The starting design is a nanobody of 113 residues, and it has no reliably predicted way of sitting on its target, a bacterial methylated-DNA--[protein]-cysteine S-methyltransferase. All structures and effects on binding described here come from computer prediction, not from experiments.

Target sequence: MDFAKIVLEHVSKIPCGKVLTYKELASATGRPRAYRAVGNALHHNPRPLEVPCHRVIKSDGRVGGYIYGSKKKIGLLRQEGIKIEHGRIRNFTK

Starting nanobody: EVQLVESGGGVVQPGGSLRLSCVASRIISSINVMAWYRQTPGNQRDWLATIWSDGDTFYADSVKGRFTVSRDNAKNTVYLQMNSLRPEDTALYYCRDGLRNYWGQGTLVTVSS

Computed backbone of the complex, before any changes:
């Protein structure tokens, strides 16, 4: 199983209303420093929405990019009950 | 919990057209994205099309140019207009709130001569 598939398998397990950071996701795949490769795997997600890559955010609480654009990513996260202000998850603690 | 009910399936000849509907059973306050899928027996569901609340649409290559997804927010309905149908389009068709992980019964489309 290639690395991108491993990344997307982990992403598929993130529940509605929850998030992981890129750092947490890289660690979960066994390659804790592979941030760029994780980002590339998410950017090329062939099953958007079904594999919820919009639930992966930056360690500082910023929402980050998304294959449909960050505006749609914010909209999805808000629909899931996550409060976001100026591109950052409100009261983000991790 | 919102239920989504698919309808409009049936038997049609190759080259024909069908319009599927996906109706929410209760009024819902926000759905940012709806998607259509199809499934043949023994296979995974295939993504077909996505429509966002701002009107943006996205299509799988296999249906681009033949299928059109649209949305009527006042009626809580998403449509899939299917044109130039082929026998390989025979499947159960499902709609889904793009963020929710549940599936209804689907609506059967059979394309046969």
């Amino acid at each position: 199983m290639d690395f991108a598939k491993i990344v997307l398998e982990h992403v598929s397990k993130i529940p509605c209303g929850k998030v992981l950071t890129y750092k947490e996701l890289a660690s979960a795949t066994g390659r804790p420093r592979a941030y760029r490769a994780v980002g590339n795997a998410l950017h090329h997600n062939p099953r958007p929405l079904e594999v919820p890559c919009h639930r992966v955010i930056k360690s500082d609480g910023r929402v980050g990019g998304y294959i449909y654009g960050s505006k749609k990513k914010i909209g999805l996260l808000r629909q899931e009950g996550i409060k976001i202000e100026h591109g950052r998850i409100r009261n983000f603690t991790k | 919990e919102v239920q989504l009910v698919e309808s409009g399936g049936g038997v049609v000849q190759p080259g024909g057209s069908l319009r599927l509907s996906c109706v929410a059973s209760r009024i819902i306050s926000s759905i940012n994205v709806m998607a259509w899928y199809r499934q043949t027996p023994g296979n995974q569901r295939d993504w077909l099309a996505t429509i966002w609340s701002d009107g943006d649409t996205f299509y799988a290559d296999s249906v681009k140019g033949r299928f059109t997804v649209s949305r009527d927010n006042a009626k809580n309905t998403v449509y899939l207009q299917m044109n130039s149908l082929r026998p390989e389009d025979t499947a159960l068709y499902y709609c889904r709130d793009g963020l929710r992980n549940y599936w209804g019964q689907g609506t059967l489309v059979t394309v046969s001569s």

Residues are numbered sequentially along each chain, not by an antibody scheme. Each step edits the template, meaning the best nanobody so far. CDR1, CDR2 and CDR3 are its variable loops.

## Step 1: Positions 32 and 58

What happens with N to P at position 32 in CDR1, together with F to E at position 58 in CDR2?

Prediction: The design scores above the start, and both edits enter the template. A credible pose appears, with P32 grazing target Q79 and E58 resting against target Y68. Neither edit can take the credit alone.

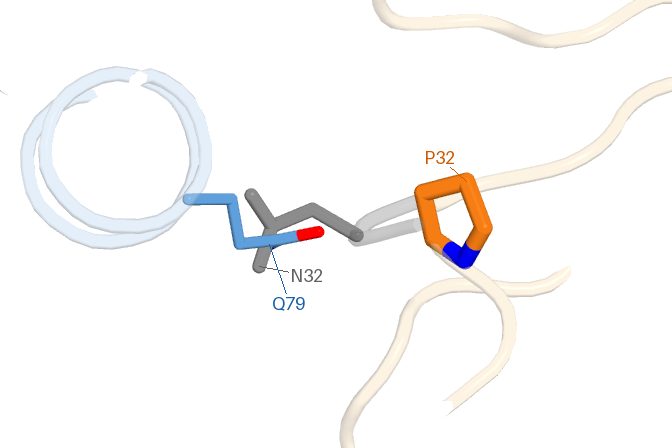
N to P at position 32 near target Q79, with the old binder laid onto the new pose, the old side chain gray, the new one orange and the target blue. Throughout, dashed lines are the polar contacts of just the one model drawn; the text counts only contacts that most of the models share.

## Step 2: Positions 33 and 100

How does the design fare with V to M at position 33 in CDR1 and R to I at position 100 in CDR3?

Prediction: It ranks far worse, so the template stays. V33 lies against target L49 and L76, and R100 against target C16, but the variant cannot be placed reliably. Either edit could be responsible.

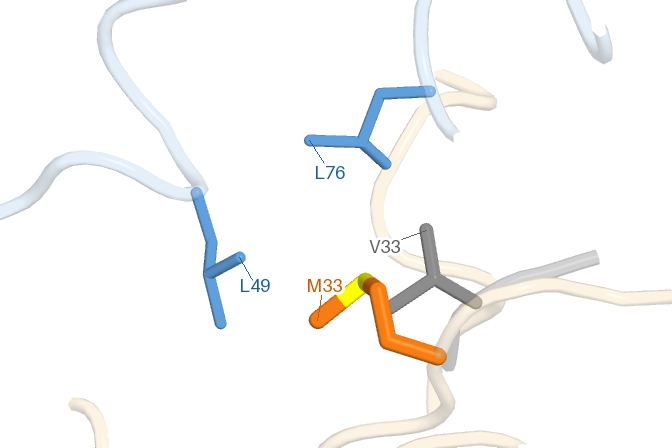
V to M at position 33, with target L49 and L76.

## Step 3: Position 54

What follows from reversing a CDR2 charge, D to R at position 54?

Prediction: The modelled interface deteriorates sharply, and the edit is dropped. D54 forms a salt bridge with target K72, whereas arginine leaves the pose uncertain. It probably turns an attraction into a repulsion.

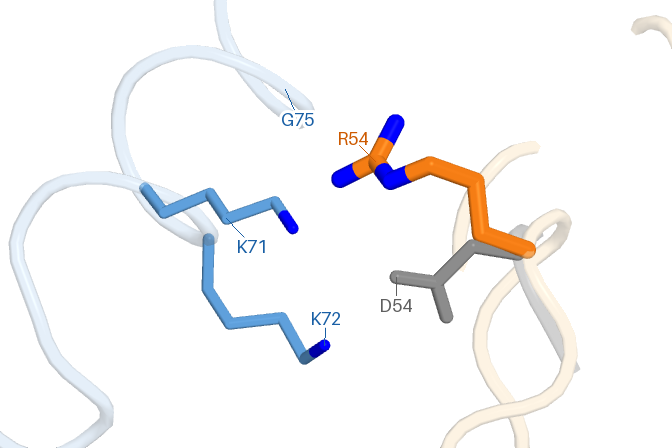
D to R at position 54, overlaid on the earlier pose near target K71, K72 and G75.

## Step 4: Position 53

Does an added methyl group matter in CDR2, with S to T at position 53?

Prediction: The design ranks better and becomes the template. Serine's hydrogen bond to target Q79 gives way to a light touch, while binder R45 gains a backbone hydrogen bond to target R47. The local contacts alone do not explain the gain.

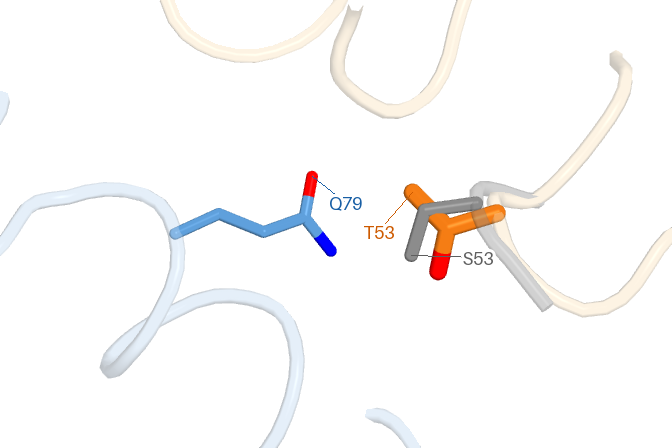
S to T at position 53, beside target Q79.

## Step 5: Position 98

What does G to D at position 98 do in CDR3?

Prediction: The variant scores far below the template and is set aside. Glycine only brushes target L49, and with aspartate no dependable pose emerges. A charge may be poorly suited to this hydrophobic neighbour.

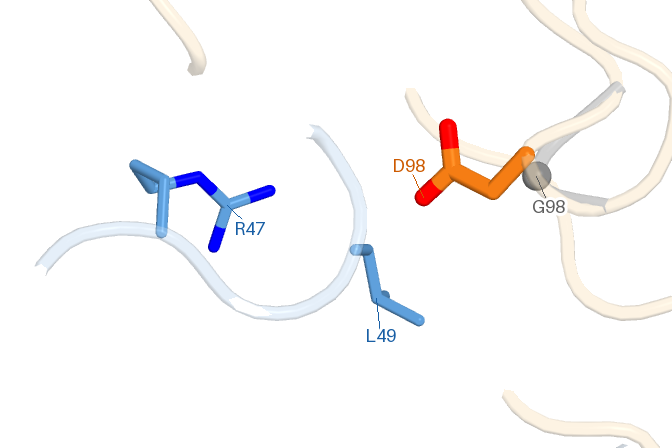
G to D at position 98, with target R47 and L49.

## Step 6: Position 99

Next door in CDR3, what is the effect of L to Q at position 99?

Prediction: The modelled interaction gets much weaker, so leucine stays. L99 nestles against target L76, Q79 and E80 and makes a backbone hydrogen bond to target R55. Glutamine leaves the placement unresolved, perhaps because its polar amide cannot replace that packing.

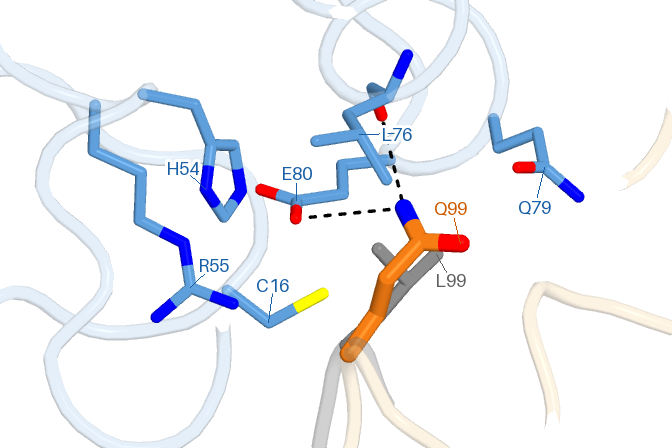
L to Q at position 99, among target R55, L76, Q79 and E80.

## Step 7: Positions 58 and 99

What about E to D at position 58, combined with L to R at position 99?

Prediction: The pair ranks far worse and is discarded. In the template, E58 meets target Y68 and L99 sits by target L76, but the variant has no trustworthy pose. The shorter acid, the bulky positive charge or both could be at fault.

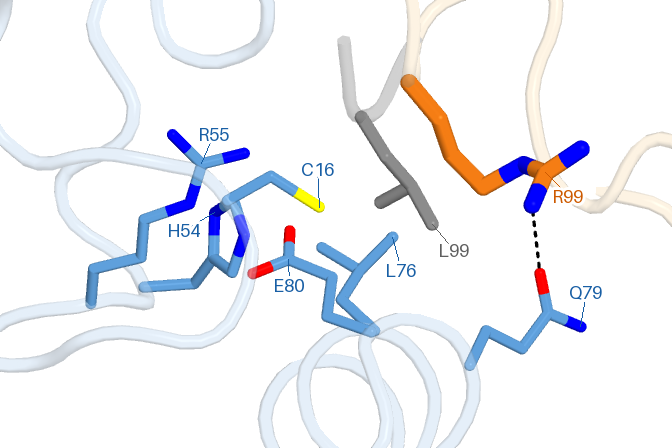
L to R at position 99, with target R55, L76, Q79 and E80.

## Step 8: Position 33

How does CDR1 respond to V to E at position 33?

Prediction: The edit is predicted to be very damaging and is not kept. V33 contacts target L76 and has a backbone hydrogen bond to target Q79. The pose becomes doubtful with glutamate, plausibly because burying a charge beside leucine is costly.

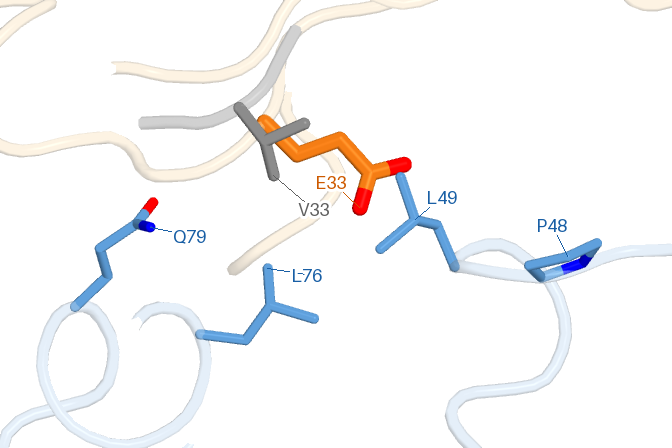
V to E at position 33, overlaid on the earlier pose near target L49, L76 and Q79.

## Step 9: Position 99

What does a ring bring, with L to H at position 99?

Prediction: The design scores far below the template, which keeps L99. Leucine's contacts with target R55, L76, Q79 and E80 give way to an uncertain arrangement. Flat, polar histidine may match this site poorly.

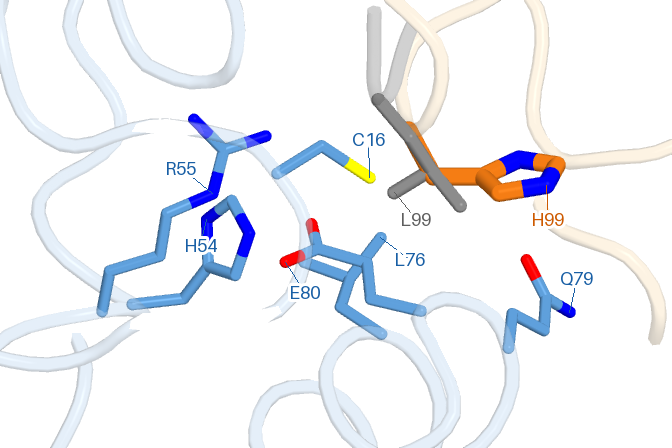
L to H at position 99, among target H54, R55, L76, Q79 and E80.

## Step 10: Position 52

In CDR2, what comes of W to E at position 52?

Prediction: The modelled interface deteriorates greatly, and tryptophan is retained. Its broad ring spans target Y68, K72 and L76. Glutamate could in principle pair with the lysine, yet no clear pose results, suggesting that the ring's surface matters more.

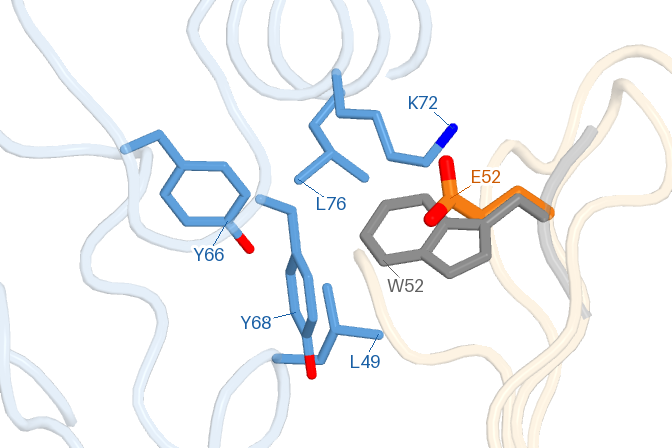
W to E at position 52, overlaid on the earlier pose near target Y68, K72 and L76.

## Step 11: Position 98

How does G to L at position 98 compare with the template?

Prediction: The modelled interface improves, and the edit is carried forward. Leucine presses against target L49, which glycine hardly reaches, so hydrophobic contact is a likely contributor.

Elsewhere, binder W52 reaches target L49, and binder R96 turns its contact with target E50 into a salt bridge. Binder R100 leaves target C16 and hydrogen bonds to the backbone of target Q79, while the bond from binder R45 to target R47 disappears.

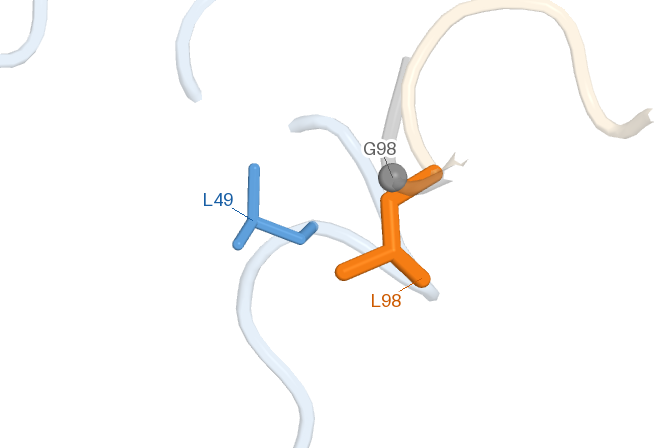
G to L at position 98, beside target L49.

## Step 12: Position 99

What happens on swapping isomers, L to I at position 99?

Prediction: The variant ranks far worse, and the template is unchanged. Isoleucine keeps the backbone hydrogen bond to target R55 and the contact with target E80, but loses the packing against target L76 and Q79. Shape seems to matter here as well as hydrophobicity.

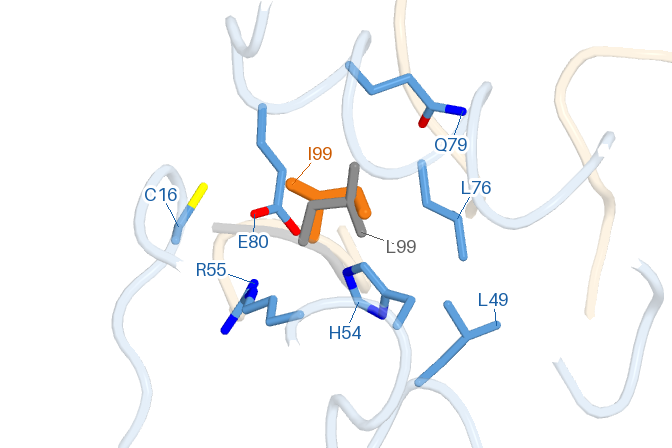
L to I at position 99, with target R55, L76, Q79 and E80.

## Step 13: Position 58

What does E to D at position 58 do alone?

Prediction: The modelled interaction gets weaker, so E58 remains. Glutamate lies against target Y68 and hydrogen bonds to it, whereas aspartate makes only glancing contact. Being one carbon shorter, it probably lacks the reach.

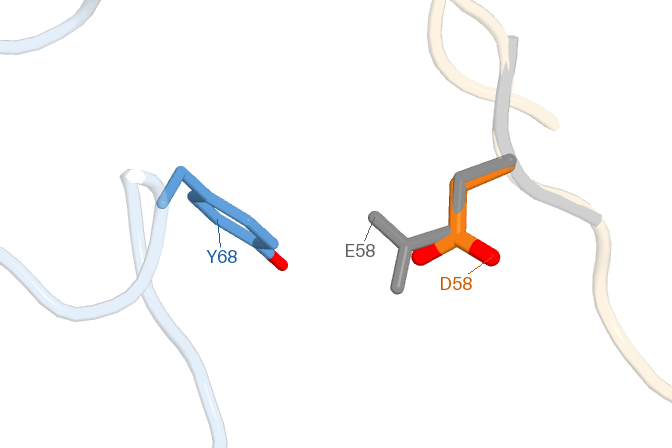
E to D at position 58, beside target Y68.

## Step 14: Positions 32 and 99

How do P to I at position 32 and L to S at position 99 fare together?

Prediction: They score far below the template, and neither is adopted. P32 and L99 both lean on target Q79, and without them the binder finds no convincing placement. Losing leucine's bulk is a plausible cause, though the proline edit may contribute.

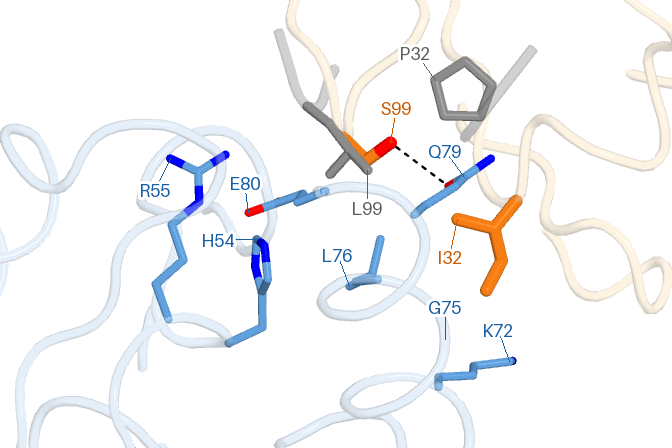
L to S at position 99 and P to I at position 32, with target R55, L76, Q79 and E80.

## Step 15: Position 98

What is the effect of moving a branch, with L to I at position 98?

Prediction: The design ranks far better and becomes the template. Both side chains sit against target L49, and binder V33 loses its contact with that residue. These contacts do not explain so large a gain.

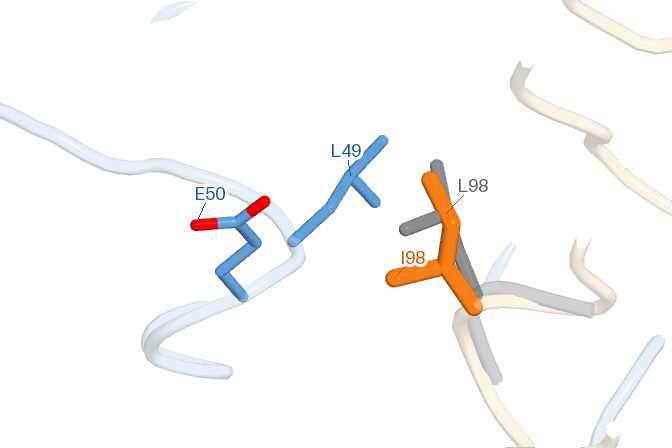
L to I at position 98, with target L49 and E50.

## Step 16: Positions 53 and 99

What results from T to R at position 53 alongside L to I at position 99?

Prediction: The pair is predicted to be highly damaging and is rejected. T53 and L99 both contact target Q79 in the template, while the variant's pose is unreliable. The isoleucine edit already ranks far worse alone, so arginine's share is unknown.

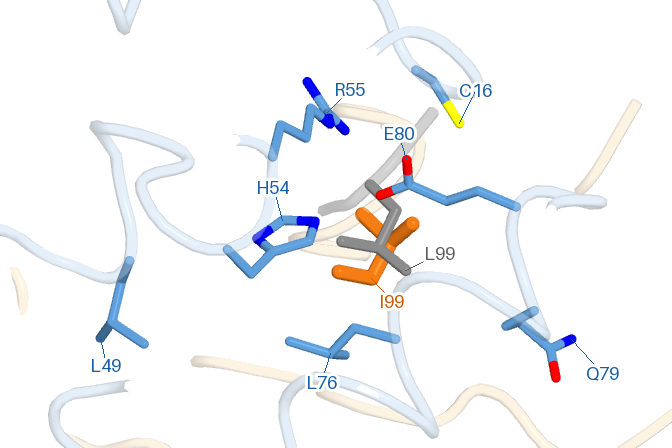
L to I at position 99, among target R55, L76, Q79 and E80.

## What the predictions favor

The best design comes from step 15. It carries P32, T53, E58 and I98, ranks far better than the start and has a confidently predicted interface.

Final nanobody: EVQLVESGGGVVQPGGSLRLSCVASRIISSIPVMAWYRQTPGNQRDWLATIWTDGDTEYADSVKGRFTVSRDNAKNTVYLQMNSLRPEDTALYYCRDILRNYWGQGTLVTVSS

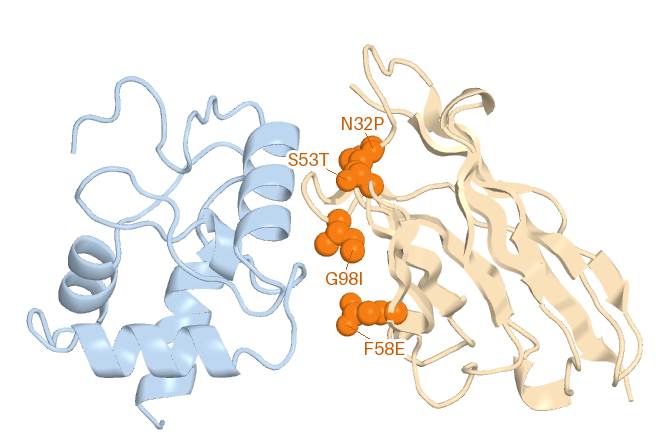
The final complex, with the target pale blue, the binder pale orange and side chains that differ from the start as orange spheres.

The predictions favor hydrophobic side chains of particular shapes around target L49 and L76. In the binder, that means tryptophan at 52, isoleucine at 98 and leucine at 99, where every replacement tried ranks far worse. Binder V33, T53 and R100 gather around target Q79, and V33 and R100 hydrogen bond to it.

Polar partners complete the modelled interface. Binder D54 and D56 form salt bridges with target K72, and binder E58 is long enough to hydrogen bond to target Y68. Target E50 takes a salt bridge from binder R96 and a hydrogen bond from the binder's framework residue Y37, although no step tests positions 37, 56 or 96.

The predictions disfavor acids at binder positions 33, 52 and 98, a positive charge at 54, a shorter acid at 58, and polar or differently branched side chains at 99.